Antibody variants against a WGR domain-containing protein from Pseudomonadota

Target sequence: MVARARWETVQRWYEAELVRDLLGDWVLMRRWGSKTSRQHGELSHLVAGEAEGRQFIERINLVRLRRKPAYWRVY

Starting antibody Fv, with its heavy (H:) and light (L:) chains each numbered sequentially: VH: QVQLVQSGAEVKKPGASVKVSCKASGYTSDDMYINWVRQAPGQGLEWMGDISPGDGDTQYDKKFQGRVTMTRDTSISTAYMELSRLRSDDTAVYYCARHGGIDDGTESLGVWGQGTTVTVSS VL: DIQMTQSPSFLSASVGDRVTITCRASQGIGRSLAWYQQKPEKAPKRLIYAANYLQSGVPSRFSGSGSGTEFTLTISSLQPEDFATYYCQQDLDLPWTFGQGTKLEIK

Modelled complex:
């Protein structure tokens, strides 16, 4: 099962996506950027399984919601 | 471009309190958390907590819960850290620090104040 | 809490040497790791973020690698100004935690 989350401010966005690749490895993909310029970034890394990946997304959610200006969760 | 300037050195007796200030200058519209990190002589870095300068939201490390209070004054772009019931092992340099402002996918600390030495001695 | 452990705690090296410092997290932190340099009586300075992204203005002889629980900071050709104490820090989960530091001295 793929899990996704997206957070936004007026000017910025942040995304996390948990995928299982063709080899069966769990990968957490994170992306971020500006809504008004080409500034963006991304990184990915392996996680041990679906549970760890969902825990990473939950931790990211807590951090995004406390950022200032605050992100709001879109999905 | 954001700079953090801290108040001067303090000498205190055990049992007293100390309040250190951290003034932000330059572009600060992002309202990023001000973190407080201390370093005892010859020792490593220890995170104490943080505060949002905009709405005053705080998080404290459990080691300092009950003795630390972080506040801010938005009118002068200044955050404060107060540590009460001082002991000799609270002797340290106290830093304020924050994220650099542009989202780089991390929460790590790109801007640091110069540090405030607090000496607690009998 | 996520504990960060550095090795070695102390390292003696000569100008021109290749130096490697390691940092281990008590649980997987992905790439949520930063490296700081601190010179005596100065505030720390961020060198590397997201495990291997070099901070603007930091010389290219500094590099980082790793993911998960094990990370390295490498200085490819040590310069006199690189003698300092180095700290890793995880930024995945509160409280933010630092390694105990690695003091790099002139041999």

All structures and binding outcomes here are computed predictions, not measurements.

What happens when H:Ser52, which rests against target Lys68, goes to Glu, and H:Ile102, which grazes target Gln39, goes to Leu?

Result: The mutant ranks lower, so the starting design remains the parent sequence. It cannot be placed reliably on the target, leaving no contacts to explain the drop.

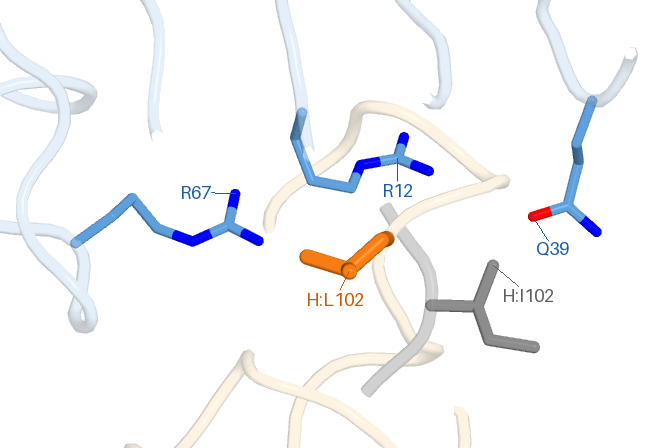
H:Ile102 to Leu (old side chain gray, new orange), with target Arg12, Gln39 and Arg67 in blue. In every panel, a dashed line is a polar contact in that particular model; the text goes by what most predictions agree on, which may be fewer bonds.

H:Met32 lies against target Arg67, which H:His99 only brushes. How do H:Met32 to Glu and H:His99 to Tyr fare?

Result: The pair is predicted to be strongly advantageous and enters the parent sequence. H:Tyr99 leans on Arg67, H:Glu32 skims target Arg67 and Lys68, and the H:Gly105 backbone gains a hydrogen bond to target Tyr14. Closer packing and added negative charge may both suit this basic patch.

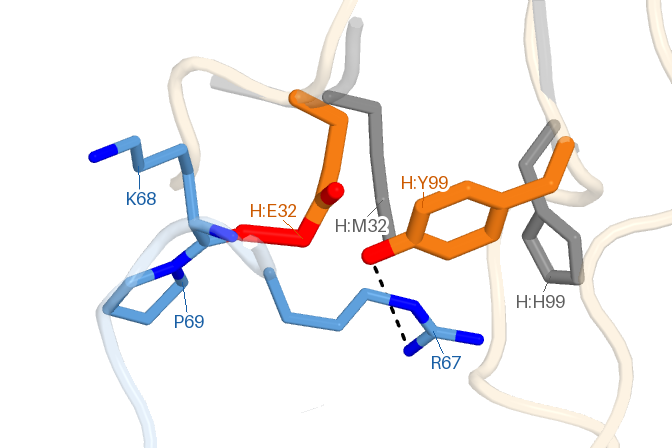
H:Met32 to Glu and H:His99 to Tyr, with target Arg67, Lys68 and Pro69.

H:Asp55 forms a salt bridge with target Lys68, while H:Tyr99 contacts target Arg67. What follows from H:Asp55 to Ser and H:Tyr99 to Asp?

Result: This mutant ranks far lower and is dropped. H:Asp99 pairs with Arg67, but the antibody shifts, losing the Lys68 bridge and another between H:Asp50 and target Arg66. These losses may outweigh the gain.

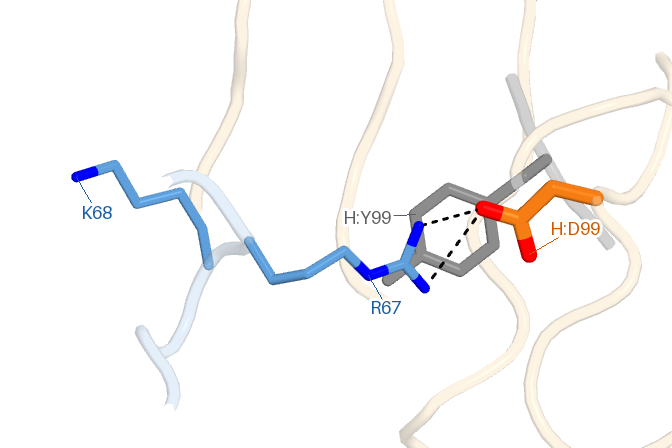
H:Tyr99 to Asp, with target Arg67 and Lys68.

Suppose H:Tyr99 to Asp, beside target Arg67, comes instead with L:Gly30 to Phe and L:Arg31 to Phe. If the glycine hardly reaches target His45 and Phe56, and the arginine lies along target Leu43 and His45, what is expected?

Result: The mutant ranks higher, and all three replacements are kept. In a shifted pose, H:Asp99 bridges to Arg67. L:Phe30 settles against Glu52, Gln55, Phe56 and Arg59 of the target helix, and L:Phe31 covers target His45, Val47 and Phe56. The rings plausibly bury nonpolar surface, though no replacement can be credited alone.

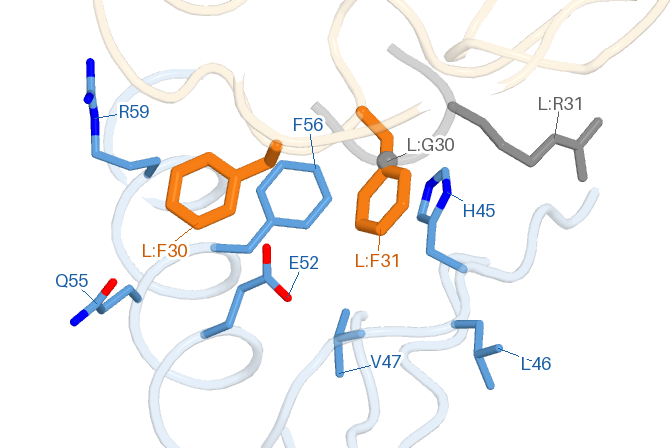
L:Gly30 to Phe and L:Arg31 to Phe, with target His45, Val47, Glu52, Gln55, Phe56 and Arg59.

H:Asp30 contacts target Pro69, H:Gly101 grazes target Arg67, and the H:Gly105 backbone hydrogen-bonds to target Tyr14. What comes of H:Asp30 to Gln, H:Gly101 to Arg and H:Gly105 to Ile?

Result: Predicted to be severely damaging, the set is discarded. H:Gln30 has no stable partner, H:Arg101 brushes target Trp32, and H:Ile105 trades the hydrogen bond for packing against Tyr14 and Trp32. The loop may need glycine's flexibility, and arginine may be unwelcome near a basic surface.

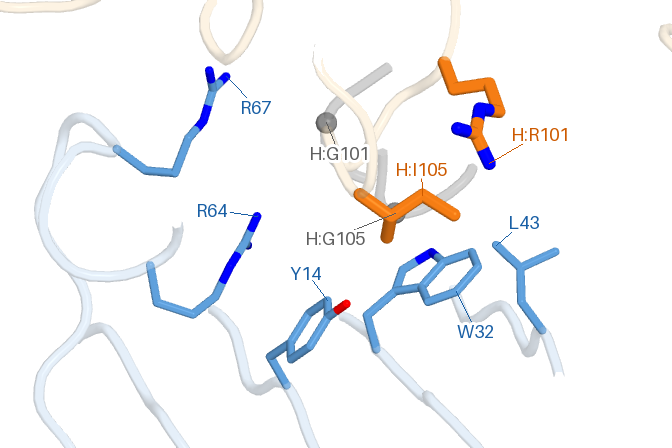
H:Gly101 to Arg and H:Gly105 to Ile, with target Tyr14, Trp32 and Arg67.

H:Asp103 lightly touches target Trp32 and Gln39, and L:Phe30 lies along the target helix. Where do H:Asp103 to Ser and L:Phe30 to Asp place the design?

Result: It ranks lower, and the parent sequence stands. H:Ser103 stays peripheral, while L:Asp30 gains a salt bridge to target Arg59 but leaves target Glu52 and Gln55. A charge pair may not make up for the ring's broader coverage.

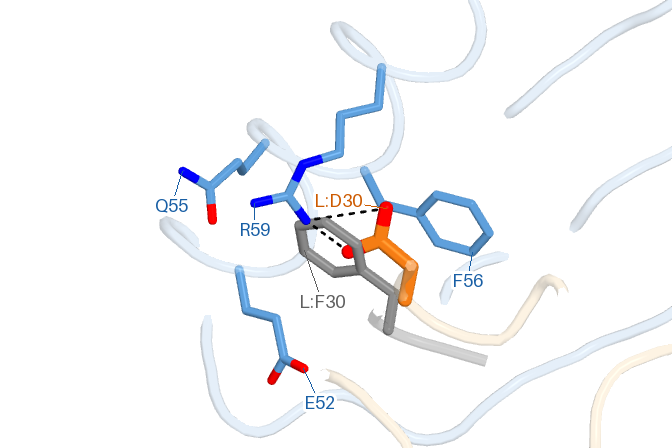
L:Phe30 to Asp, with target Glu52, Gln55, Phe56 and Arg59.

What is the effect of H:Asp55 to Trp with L:Leu94 to Tyr, when the aspartate rests against target Lys68 and the leucine just reaches target Arg66?

Result: The pair is predicted to be damaging and is not kept. L:Tyr94 hydrogen-bonds to target Arg67, but H:Trp55 finds no lasting contact. H:Ser29 and H:Asp31 lose hydrogen bonds to target Arg12 and Arg67, respectively, which may contribute.

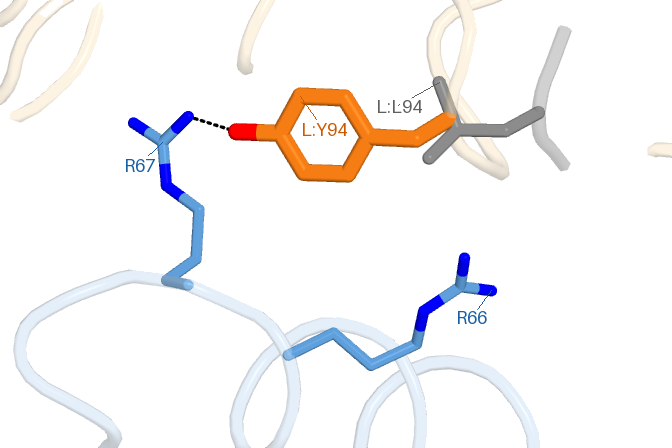
L:Leu94 to Tyr, with target Arg66 and Arg67.

H:Asp99 and L:Asp93 form salt bridges with target Arg67 and Arg59, respectively. How does H:Asp99 to Trp with L:Asp93 to Val compare?

Result: The mutant ranks much lower and is set aside. H:Trp99 makes no consistent contact, and L:Val93 only skims Arg59. Neither can balance an arginine's charge, so the lost bridges are a likely cause.

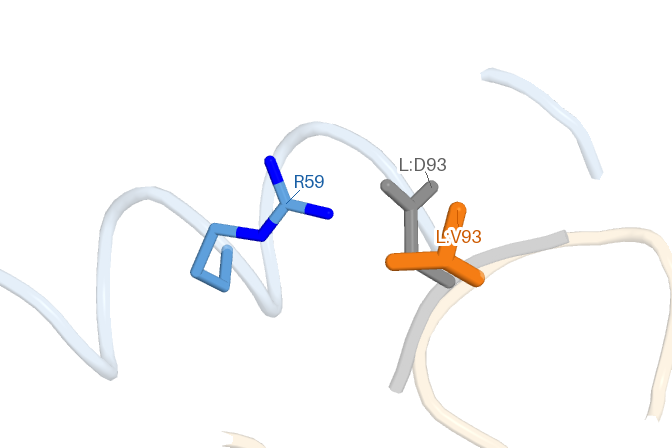
L:Asp93 to Val, with target Arg59.

H:Asp55 meets target Lys68, H:Asp104 brushes target Trp32 and Leu43, and L:Tyr53 sits on Leu43 while hydrogen-bonding to the target Ser44 backbone. What about H:Asp55 to Asn, H:Asp104 to Tyr and L:Tyr53 to Phe?

Result: The parent sequence stays, as this mutant ranks lower. H:Asn55 leaves Lys68, H:Tyr104 adds no contact, and L:Phe53 keeps Leu43 but lacks the hydroxyl for Ser44. Losing that bond, along with negative charge, could explain the decline.

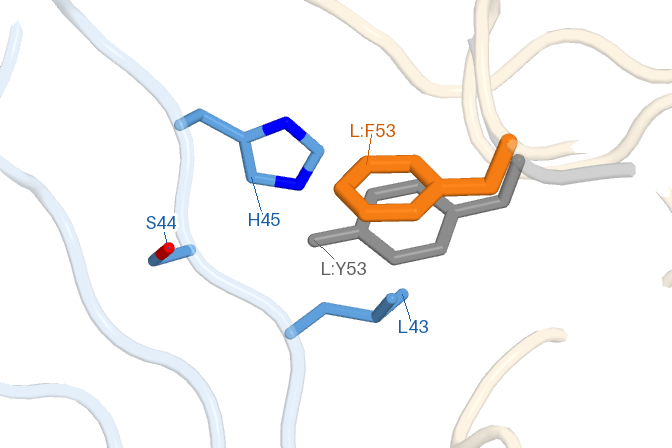
L:Tyr53 to Phe, with target Leu43, Ser44 and His45.

H:Asp31 bridges to target Arg12 and Arg67 and hydrogen-bonds to target Tyr71, whereas H:Asp104 grazes target Trp32 and Leu43. What do H:Asp31 to Trp and H:Asp104 to Ile do?

Result: Together they are predicted to be damaging, and neither is retained. H:Trp31 merely rests on Arg12, and H:Ile104 remains marginal. The indole probably cannot replace the carboxylate's polar network.

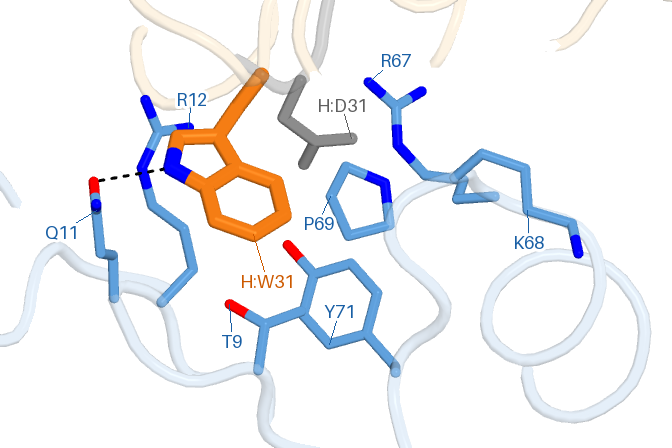
H:Asp31 to Trp, with target Arg12, Arg67 and Tyr71.

The H:Gly105 backbone bonds to target Tyr14, and L:Phe31 covers target His45, Val47 and Phe56. How does the design respond to H:Gly105 to Lys and L:Phe31 to Gln?

Result: It ranks far lower, leaving the parent sequence unchanged. The pose moves, and H:Lys105 meets target Trp32 without the Tyr14 bond. L:Gln31 keeps His45 and hydrogen-bonds to the target Leu46 backbone but gives up Val47 and Phe56. Both loop geometry and nonpolar packing may suffer.

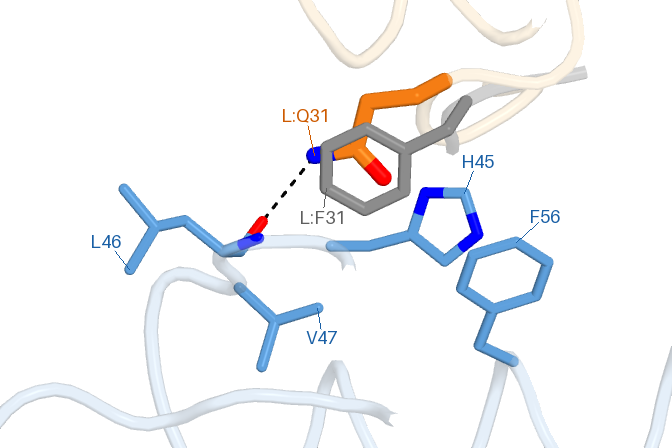
L:Phe31 to Gln, with target His45, Leu46, Val47 and Phe56.

L:Phe30 spans target Glu52, Gln55, Phe56 and Arg59, and L:Leu92 also contacts Arg59. What results from L:Phe30 to Gln and L:Leu92 to Trp?

Result: The combination ranks lower and is dropped. L:Trp92 contacts Phe56 and Arg59, adding a backbone hydrogen bond to the latter. L:Gln30 bonds to the Glu52 backbone but retains packing only with Phe56, again suggesting that a ring fits this position better.

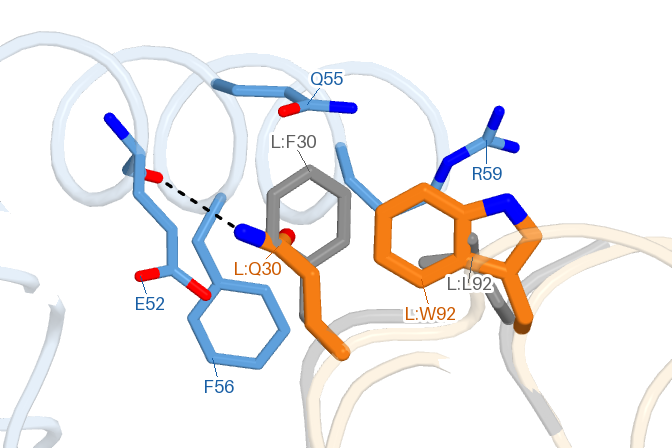
L:Phe30 to Gln and L:Leu92 to Trp, with target Glu52, Gln55, Phe56 and Arg59.

H:Tyr33 lies against target Arg67 and hydrogen-bonds to the backbones of target Arg66 and Lys68, while H:Asp55 contacts Lys68. How do H:Tyr33 to Glu and H:Asp55 to Ser perform?

Result: The pair is predicted to be advantageous, and both join the parent sequence. H:Glu33 keeps the Arg67 contact and the Lys68 backbone bond and adds a salt bridge to Lys68, which H:Ser55 scarcely reaches. The same serine appears in an earlier, much lower-ranking mutant, so it may be tolerated here because another acid engages the lysine.

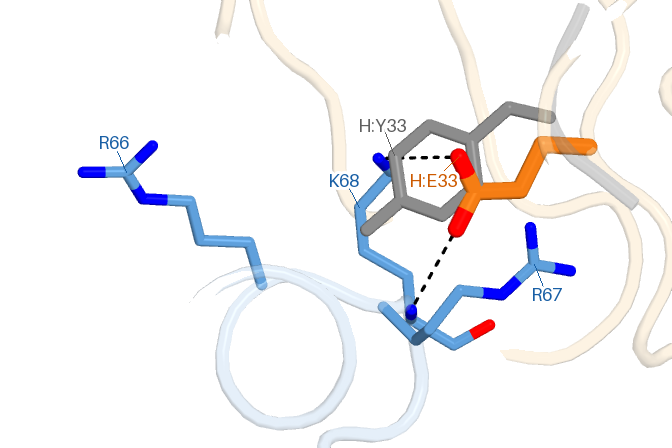
H:Tyr33 to Glu, with target Arg66, Arg67 and Lys68.

With H:Asp104 skimming target Trp32 and Leu43, and L:Phe31 against target His45, Val47 and Phe56, what follows from H:Asp104 to Arg and L:Phe31 to Arg?

Result: These replacements are predicted to be highly damaging and are rejected. The H:Arg104 backbone hydrogen-bonds to Trp32, but L:Arg31 holds only His45. Reduced packing and extra positive charge facing a basic target are both plausible causes.

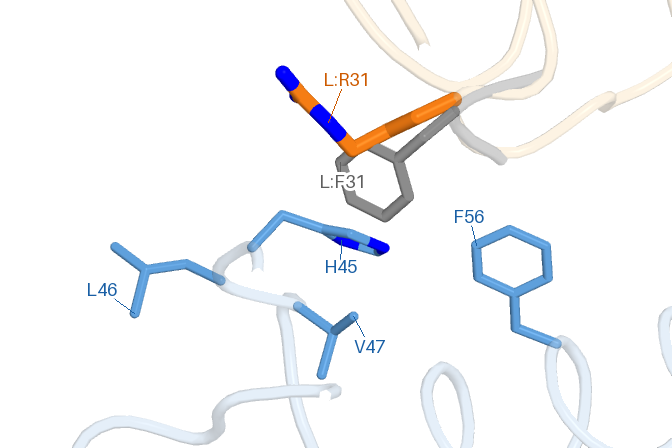
L:Phe31 to Arg, with target His45, Val47 and Phe56.

H:Ile102 nestles among target Arg12, Gly33, Ser34 and Gln39, its backbone bonded to target Trp32, and framework residue L:Tyr49 brushes target Leu43. Where do H:Ile102 to Phe and L:Tyr49 to Asp rank?

Result: They rank lower and are not carried forward. H:Phe102 loses Gly33 and the Trp32 bond, L:Asp49 has no persistent contact, and H:Glu32 loses a salt bridge to target Arg12. The ring may be too bulky for this spot.

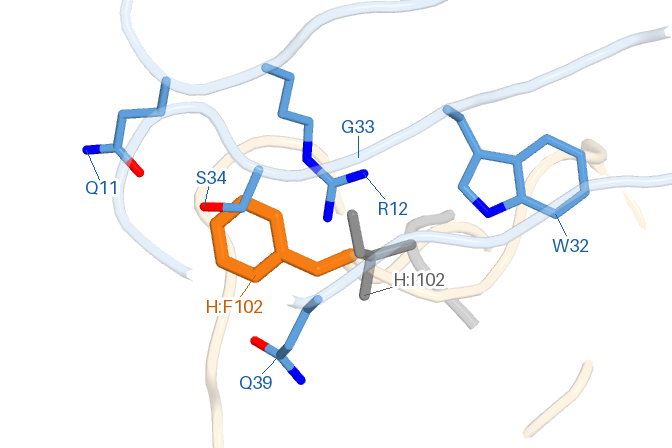
H:Ile102 to Phe, with target Arg12, Trp32, Gly33, Ser34 and Gln39.

The best design overall carries H:Met32 to Glu, H:Tyr33 to Glu, H:Asp55 to Ser, H:His99 to Asp, L:Gly30 to Phe and L:Arg31 to Phe. It ranks far higher than the start, with a confidently predicted interface.

Its sequence: VH: QVQLVQSGAEVKKPGASVKVSCKASGYTSDDEEINWVRQAPGQGLEWMGDISPGSGDTQYDKKFQGRVTMTRDTSISTAYMELSRLRSDDTAVYYCARDGGIDDGTESLGVWGQGTTVTVSS VL: DIQMTQSPSFLSASVGDRVTITCRASQGIFFSLAWYQQKPEKAPKRLIYAANYLQSGVPSRFSGSGSGTEFTLTISSLQPEDFATYYCQQDLDLPWTFGQGTKLEIK

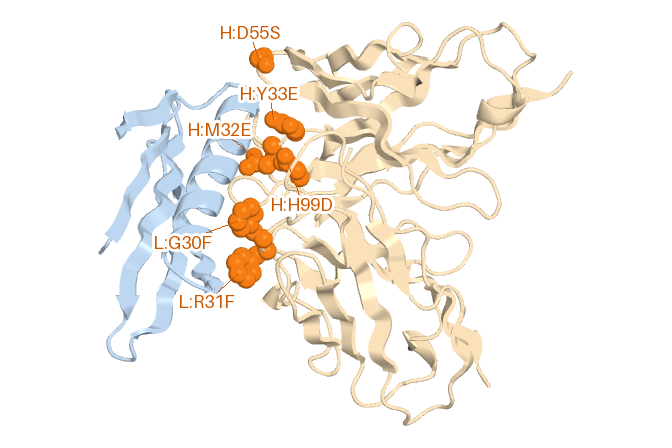
The whole final complex, with the target pale blue, the antibody pale orange and the replaced side chains as orange spheres.

The predictions favor acids facing the target's basic residues: H:Asp31 and H:Glu32 at Arg12, H:Glu33 and H:Asp50 at Lys68, H:Asp99 at Arg67, H:Glu107 at Arg64 and Arg67, and L:Asp93 at Arg59 and Arg66. They also favor the aromatic L:Phe30 and L:Phe31 around target Phe56. Along the target's strands, the preferred design keeps the branched H:Ile102, the small H:Gly105 and the hydroxyl of L:Tyr53.

Lower-ranking mutants suggest avoiding added positive charge in the third heavy-chain loop, hydrophobic replacements for bridging acids, and polar replacements for the two light-chain rings. Because every mutant combines replacements, these preferences for individual positions remain inferences.